# Reading a nanobody interface on a DUF995 domain-containing protein

The target is a DUF995 domain-containing protein from unclassified Acidovorax, possibly one domain of it. Both chains are numbered sequentially.

Target sequence: MLVPLACAAPPETKLTTAQIRAMLGGHHVTDGRHWGHEYRLDGRMERSENGRTRSGRWSVQNNKLCLLLPEVGKVSPVCFDVGRVKGGELQYRDAGSVVYEGTVIKSPSR

Starting nanobody: QVQLVESGGGLVQPGGSLRLSCVASGFTISGYNMNWFRQAPGKEREFVAGVRSGGRGTYYADSVKGRFTVSRDDAKNTVYLQMNSLKPEDTGVYYCKRFDSTTAESLWGQGTQVTVSS

Predicted complex (target, then binder):
Amino acid sequence: MLVPLACAAPPETKLTTAQIRAMLGGHHVTDGRHWGHEYRLDGRMERSENGRTRSGRWSVQNNKLCLLLPEVGKVSPVCFDVGRVKGGELQYRDAGSVVYEGTVIKSPSR
Amino acid sequence: QVQLVESGGGLVQPGGSLRLSCVASGFTISGYNMNWFRQAPGKEREFVAGVRSGGRGTYYADSVKGRFTVSRDDAKNTVYLQMNSLKPEDTGVYYCKRFDSTTAESLWGQGTQVTVSS
Repeated sequence: MLVPLACAAPPETKLTTAQIRAMLGGHHVTDGRHWGHEYRLDGRMERSENGRTRSGRWSVQNNKLCLLLPEVGKVSPVCFDVGRVKGGELQYRDAGSVVYEGTVIKSPSR
Repeated sequence: QVQLVESGGGLVQPGGSLRLSCVASGFTISGYNMNWFRQAPGKEREFVAGVRSGGRGTYYADSVKGRFTVSRDDAKNTVYLQMNSLKPEDTGVYYCKRFDSTTAESLWGQGTQVTVSS
């Protein structure tokens, strides 16, 4: 007699340095409503939130996406784990809490 | 000025229940995902549960799924954590956290002690 296994939600797949670079470089990540990040191949980034656009830089190291955000007074990078959940959405996590959620789209003109 | 204040912690027997509250002041929580963390003695602070803004749902650490329920009442500027079927390993200081995506900064509460012991 088989004991039924409890159904668990699929866990996120944590991305490596190489996977993050391949997924983000030359692409845009957005929730489609409130925020978007454009990750340029030269390490520059543009981020938007509620219609305001700000510049920064991005890098990937030690399996983390790191953002340098000088326009908000940050002089050190802020780094996140990046996970991909079922359906292709990305989640950026700060110490486990989901702080950004978005879908990768191509950056068509930038 | 801007702060999060947790309450509702206490001493409870295994199998018991507690409901924690996190009241925000100096800002409104409606635009933010809100989170609960906990820290047991001698361990690092760990994620427990989160509730997303805009009715986008909740998410949990595996160790608490099915036992804990996170919720928010934006009109009361308050986040709740209902903890059922408590175990000794749930013992720790429970913290509320806000992440501000614009500044990339976290705001933490002072914490409330939860002790599960016979």

Every structure and every binding outcome here is a plausible estimate computed by a prediction model, and none has been measured.

## CDR1 and CDR2 beside V98

What happens when the CDR1 edit N33R and the CDR2 edit Y59H are made together?

Result: the mutant comes out behind the incumbent, here the starting design, in the prediction, so the start is kept. In the start, the binder's Y59 lies against the target's V98 and its side chain hydrogen-bonds to that residue's backbone, while N33 only grazes V98 and E101. The model gives no dependable placement for the new side chains. Histidine lacks tyrosine's phenol group, which may matter, but the two edits cannot be separated.

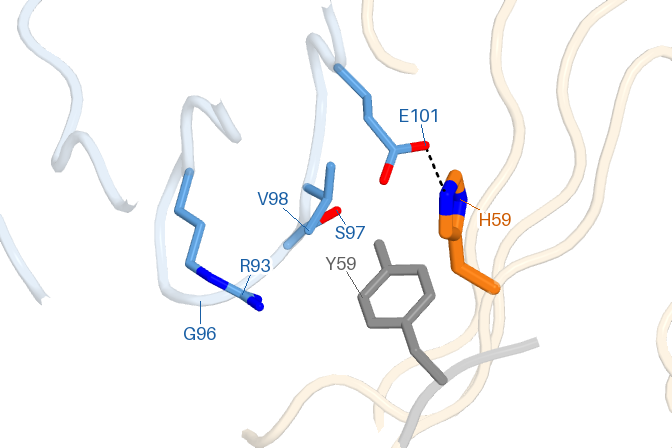
Close-up of Y59H with the target's R93, G96, S97, V98 and E101; the old side chain is gray, the new one orange and the target's residues blue. Throughout, dashed lines are the polar contacts of just the one model drawn; the description keeps to bonds found in a majority of the models.

## CDR3 around F99

Can CDR3 take F99M, S101V and E105K at once?

Result: this mutant scores far below the incumbent, which stays. The binder's F99 rests on the target's F80, V99 and Y100. S101 hydrogen-bonds to E49 and, through its own backbone, to R47 and Y100. E105 forms a salt bridge with K74. The mutant's pose is too uncertain to show what replaces these contacts. One likely problem is charge, since E105K sets a positive side chain against the positive K74, though the edits' shares stay unknown.

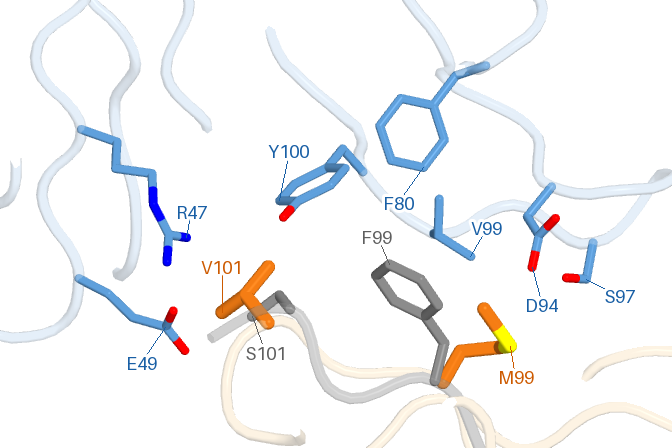
Close-up of S101V and F99M, laid onto the earlier design's pose, with the target's R47, E49, F80, D94, S97, V99 and Y100.

How does the design respond to R52V in CDR2 with F99V and E105D in CDR3?

Result: it is predicted to bind much more weakly than the incumbent, and the edits are dropped. In the incumbent, the binder's R52 pairs with the target's E101, and a valine cannot make that salt bridge. F99V also removes an aromatic ring, while E105D keeps the negative charge on a shorter side chain. The new contacts cannot be read reliably, so the blame stays shared.

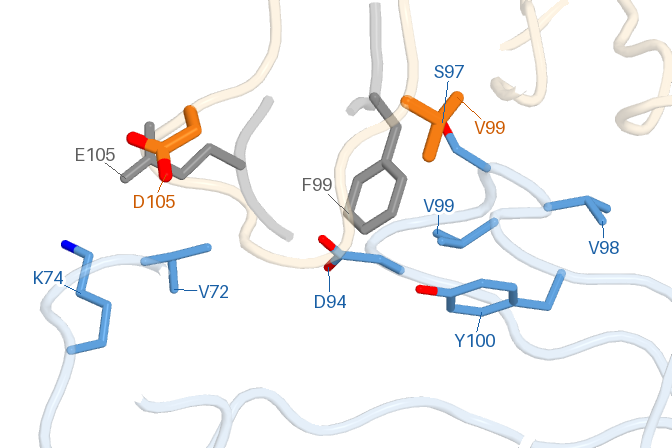
Close-up of F99V and E105D with the target's V72, K74, D94, S97, V98, V99 and Y100.

Is leucine a fair substitute for phenylalanine in the single edit F99L?

Result: the mutant comes out far behind in the prediction, and the incumbent holds. Leucine is greasy too, yet it has no aromatic ring to set against the target's F80, V99 and Y100. Because this edit stands alone, the loss belongs to position 99. The missing ring is the probable reason, although the model does not settle on a pose for L99.

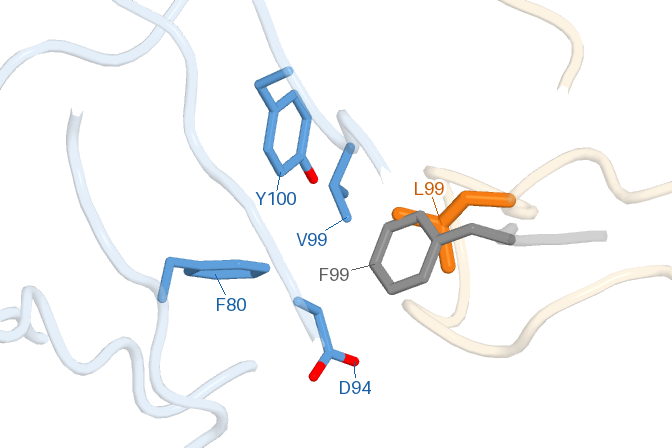
Close-up of F99L with the target's F80, D94, V99 and Y100.

What do F99I and T103V do as a pair in CDR3?

Result: the pair is predicted to bind far worse than the incumbent, which is retained. F99I again trades the ring for a branched aliphatic side chain. T103 makes only slight contact with the target's V72 and K74 beforehand. Losing the ring is a reasonable suspect, but this mutant cannot assign shares, and its new contacts are unclear.

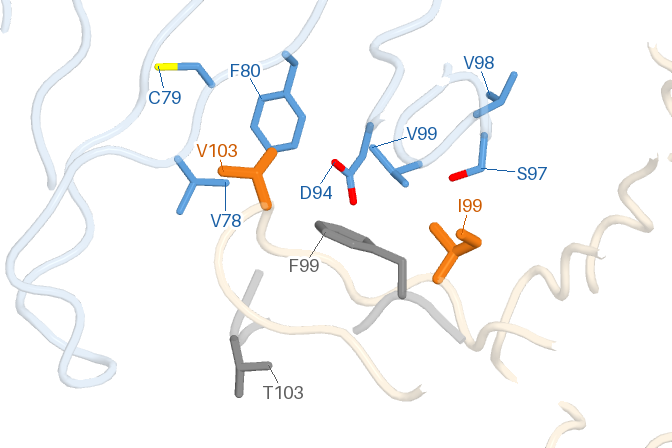
Close-up of F99I and T103V, laid onto the earlier design's pose, with the target's V78, C79, F80, D94, S97, V98 and V99.

## Y59 and F99, one at a time

How much does the hydroxyl of Y59 matter, as tested by Y59F in CDR2?

Result: the mutant scores below the incumbent, so the tyrosine remains. Phenylalanine keeps the ring but cannot make the side-chain hydrogen bond that Y59 gives to the backbone of the target's V98. That missing bond probably explains the drop, though the position of F59 is itself uncertain.

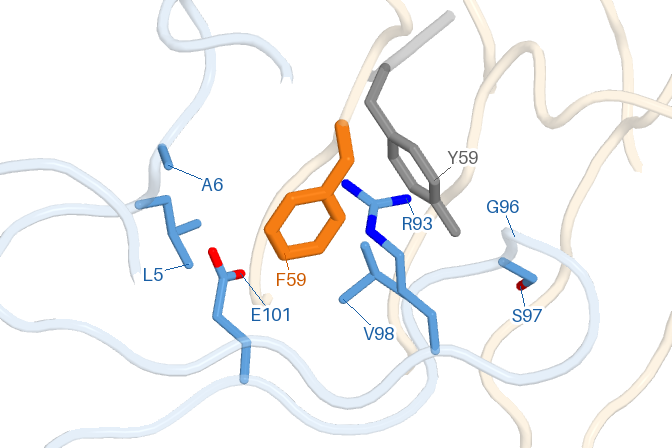
Close-up of Y59F with the target's L5, A6, R93, G96, S97, V98 and E101.

What does F99I do in CDR3 with no other edit beside it?

Result: it is predicted to bind much worse, and the incumbent is unchanged. With T103 left as it was, the isoleucine alone is enough for a large loss. As with leucine, the likeliest reason is the absent aromatic ring facing the target's F80, V99 and Y100. No trustworthy new contacts are available to test that idea.

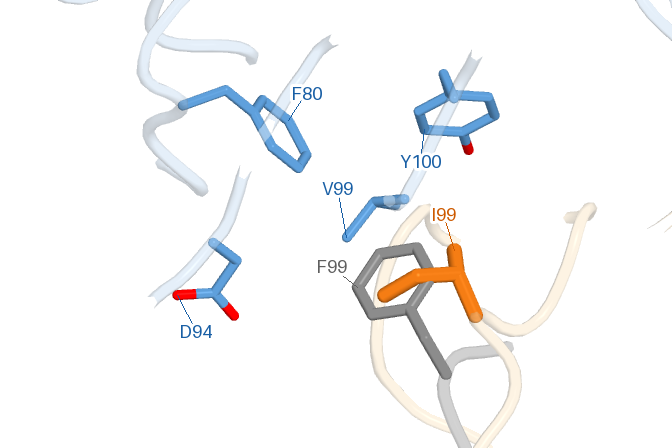
Close-up of F99I with the target's F80, D94, V99 and Y100.

## CDR2 among the target's charges

Can a residue with no steady contact be put to work by S53E in CDR2?

Result: the mutant comes out ahead in the prediction and becomes the incumbent. S53 makes no lasting contact with the target, whereas E53 forms a salt bridge with the target's R33. Opposite charges meeting there plausibly account for the gain, and no other edit clouds the comparison.

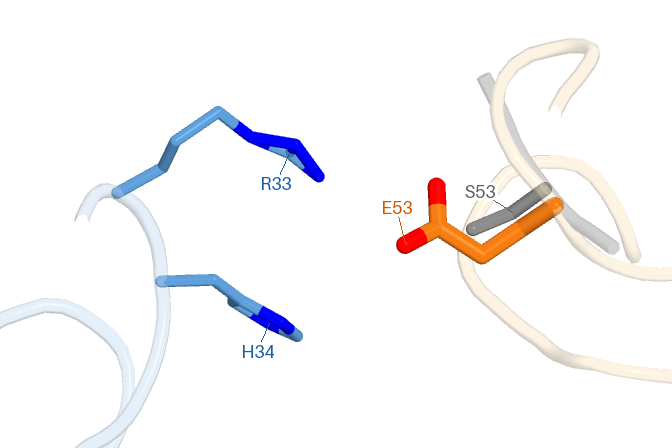
Close-up of S53E with the target's R33 and H34.

Does the CDR2 loop benefit from losing a side chain through R56G?

Result: it scores below the incumbent, so R56 stays. The binder's R56 sits near the target's R33, a like charge, but also forms a salt bridge with E101. Glycine makes no steady contact, and the binder's N33 loses its hydrogen bond to the backbone of V98. Losing the pairing with E101 seems to cost more than easing the crowding at R33 returns.

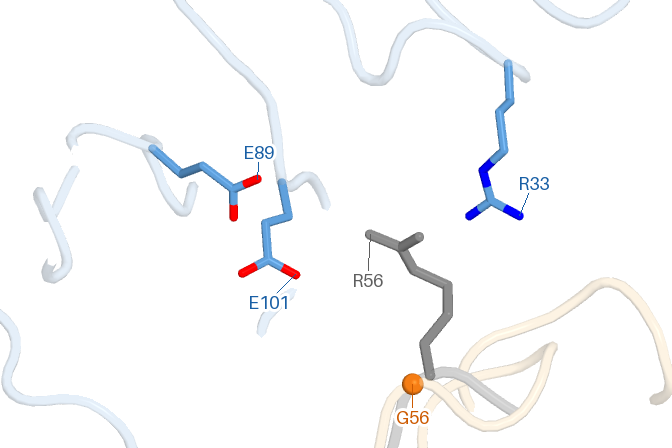
Close-up of R56G with the target's R33, E89 and E101.

What follows from joining G57R in CDR2 with S101T in CDR3?

Result: the mutant is predicted to bind more tightly than the incumbent, and both edits are carried forward. G57 touches nothing steadily, while R57 forms salt bridges with the target's E89 and E101. T101 keeps every contact S101 had with R47, E49 and Y100. Y59 now hydrogen-bonds to E101 instead of the V98 backbone, and N33 loses its own bond there. The new charge pairs are a plausible source of the gain, but S101T was not tested apart.

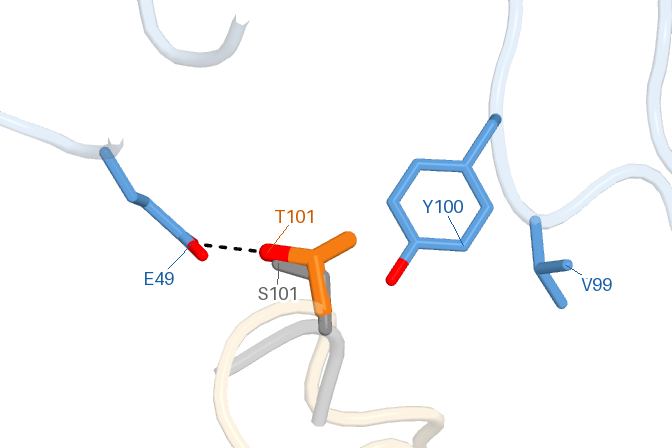
Close-up of S101T with the target's E49, V99 and Y100.

With R57 in place, what does R56G do in CDR2?

Result: this time it comes out ahead, and G56 enters the incumbent. R56 now lies against the target's R33 without a salt bridge to E101, so removing it gives up little and takes away a like charge. That is probably why the same edit has a different outcome in this background. G56 itself only brushes A6 and C7, while Y59 gains contact with E101.

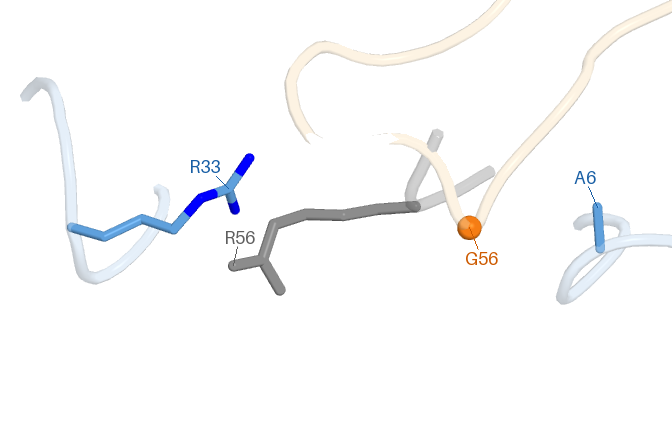
Close-up of R56G with the target's A6 and R33.

## CDR3 beside R47 and E49

How do G56R in CDR2 and T101M and S106I in CDR3 fare together?

Result: they score far below the incumbent, and none is kept. G56R returns a positive charge to the target's R33. M101 lies on W35 and Y100 and keeps a backbone bond to Y100, but the bonds to R47 and E49 disappear. The binder's T102 also loses E49, and I106 touches D94 as lightly as S106 did. Methionine's lack of a hydroxyl may contribute, and so may the returning arginine. New contacts by R52 and K97 do not rescue the prediction.

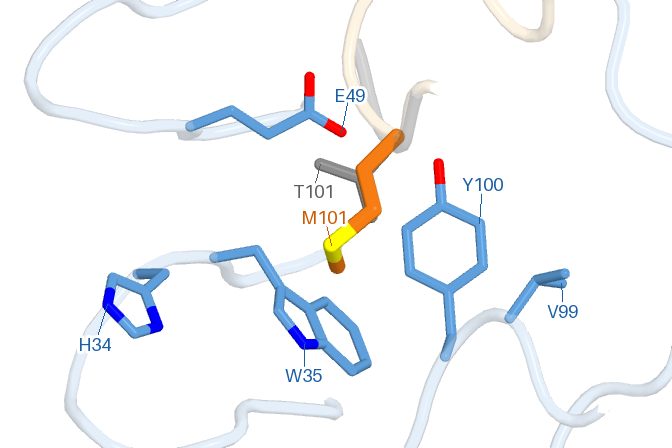
Close-up of T101M with the target's H34, W35, E49, V99 and Y100.

Does trimming one methyl group with T102S in CDR3 change anything?

Result: the mutant is predicted to bind about as well as the incumbent, which is kept. T102 bonds to the target's R47 through its backbone and to E49 through its side chain. S102 reaches both through its backbone. Serine is smaller but still polar, which may be why the change goes almost unnoticed.

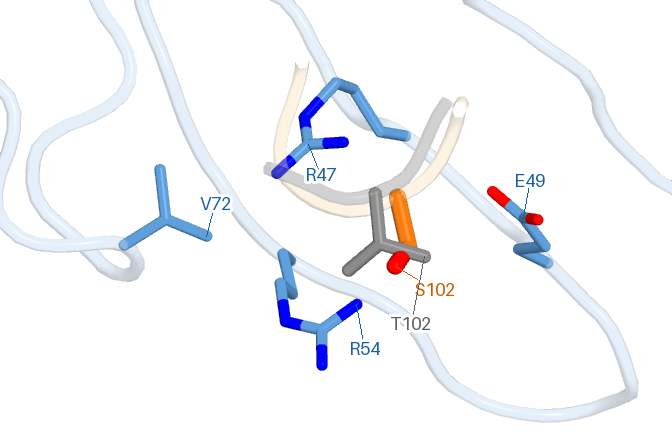
Close-up of T102S with the target's R47, E49, R54 and V72.

What if F99M and T101E are introduced together in CDR3?

Result: a large loss is predicted, with the mutant binding far more weakly, and the incumbent stands. The edits remove the F99 ring and bring a negative side chain close to the target's negative E49. Either could hurt. The model offers no reliable view of the new contacts, so their shares are unknown.

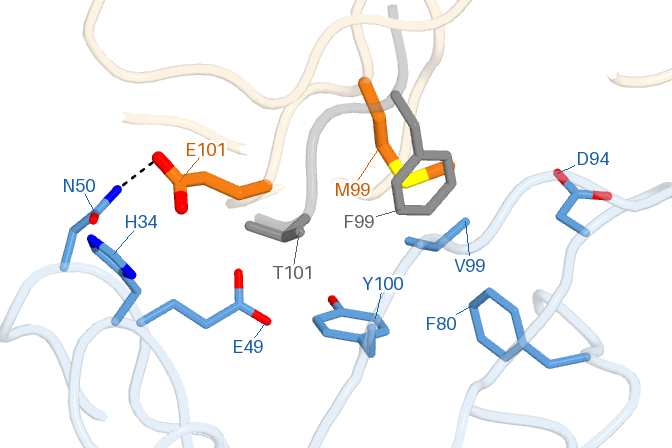
Close-up of T101E and F99M with the target's H34, E49, N50, F80, D94, V99 and Y100.

Can bulk replace polarity, using N33W in CDR1, Y59W in CDR2 and T102I in CDR3?

Result: the mutant comes out far behind, so all three are discarded. W33 covers V98, V99, Y100 and E101 but loses N33's bond to the V98 backbone. W59 touches A9 and V98 and gives up E101. I102 keeps its backbone bond to R47 but loses E49. The binder's E53 also loses R33, while S106 gains a bond to D94. Added greasy contact apparently fails to repay the lost polar contacts, though no single edit can be blamed.

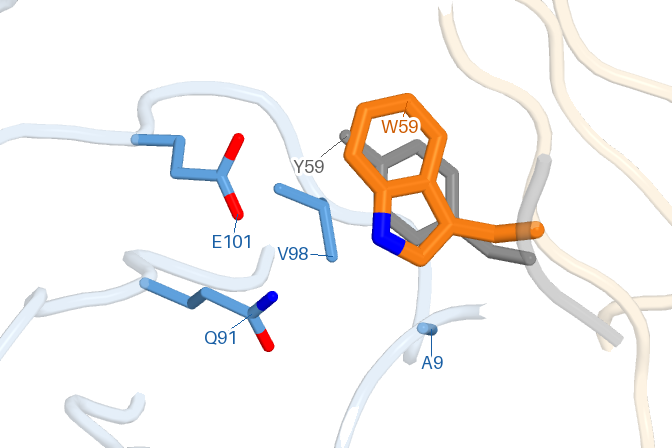
Close-up of Y59W with the target's A9, Q91, V98 and E101.

What do R52K in CDR2 and T102D and S106T in CDR3 do as a set?

Result: the set is predicted to bind better and becomes the incumbent. K52 keeps the salt bridge to the target's E101. D102 keeps its backbone bond to R47 and exchanges E49 for salt bridges with the target's own R52 and R54. T106 still makes only slight contact with D94. Nearby, F99 leaves Y100 and gains V78 and D94, and K97 gains a bond to the D94 backbone. D102's opposite-charge pairs are a likely help, but the edits were not separated.

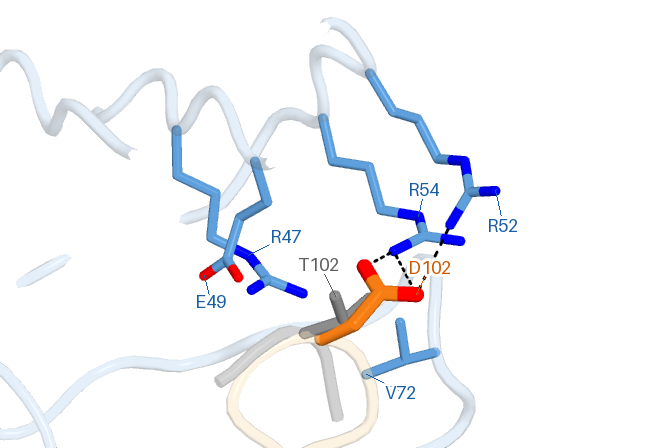
Close-up of T102D with the target's R47, E49, R52, R54 and V72.

Are two acids welcome, as N35D in CDR1 and T101E in CDR3?

Result: the mutant scores far below the incumbent, and neither edit is kept. D35 replaces contact against S97 with a hydrogen bond to it. E101 stays on Y100 but loses R47 and E49 and sits near the target's D31, a like charge. That repulsion may contribute. Y59 also leaves E101, and F99 leaves V78. New contacts at P10 and A9 do not make up the difference.

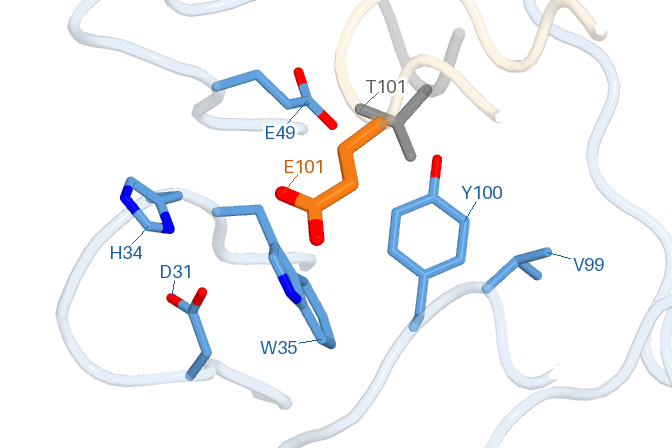
Close-up of T101E with the target's D31, H34, W35, E49, V99 and Y100.

## The whole interface

The overall best is the mutant with R52K, T102D and S106T added to S53E, R56G, G57R and S101T. It is predicted to bind far better than the start.

Best design: QVQLVESGGGLVQPGGSLRLSCVASGFTISGYNMNWFRQAPGKEREFVAGVKEGGGRTYYADSVKGRFTVSRDDAKNTVYLQMNSLKPEDTGVYYCKRFDTDTAETLWGQGTQVTVSS

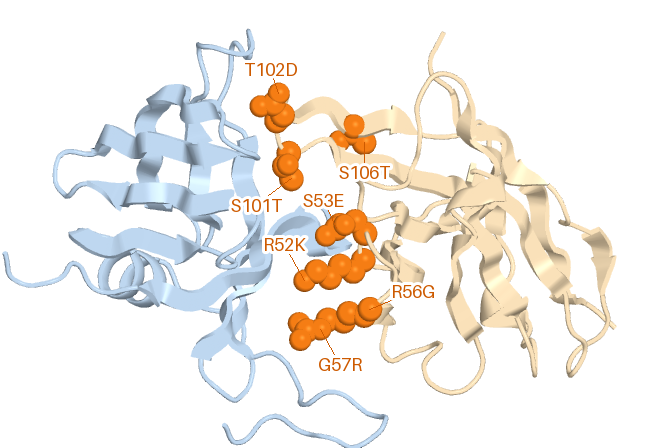
The whole final complex, with the target pale blue, the binder pale orange and the side chains that differ from the start shown as orange spheres.

## What this target wants from a binder

The predictions favor an aromatic anchor at F99: leucine and isoleucine each fail alone, and every mutant with methionine or valine there also falls far behind. They favor tyrosine at 59, where phenylalanine alone loses ground and the mutants carrying histidine or tryptophan do too.

Around these anchors, charge should be matched. E53 suits the target's R33, a clean single-edit result. A positive residue at 52 and R57 both suit E101, and R57 also reaches E89. Glycine at 56 is favored only once R57 is present. D102 suits the target's R52 and R54, though its benefit was never isolated.

At 101, a small hydroxyl side chain is favored beside E49; mutants with valine, methionine or glutamate there all do far worse, always with other edits present. E105 pairs sensibly with K74, but its replacements were never tested alone. The same doubt covers N33, N35 and S106.

What to avoid, as far as the predictions show, is an aliphatic stand-in for F99, a like charge facing R33, K74 or E49, and greasy bulk bought with polar contacts.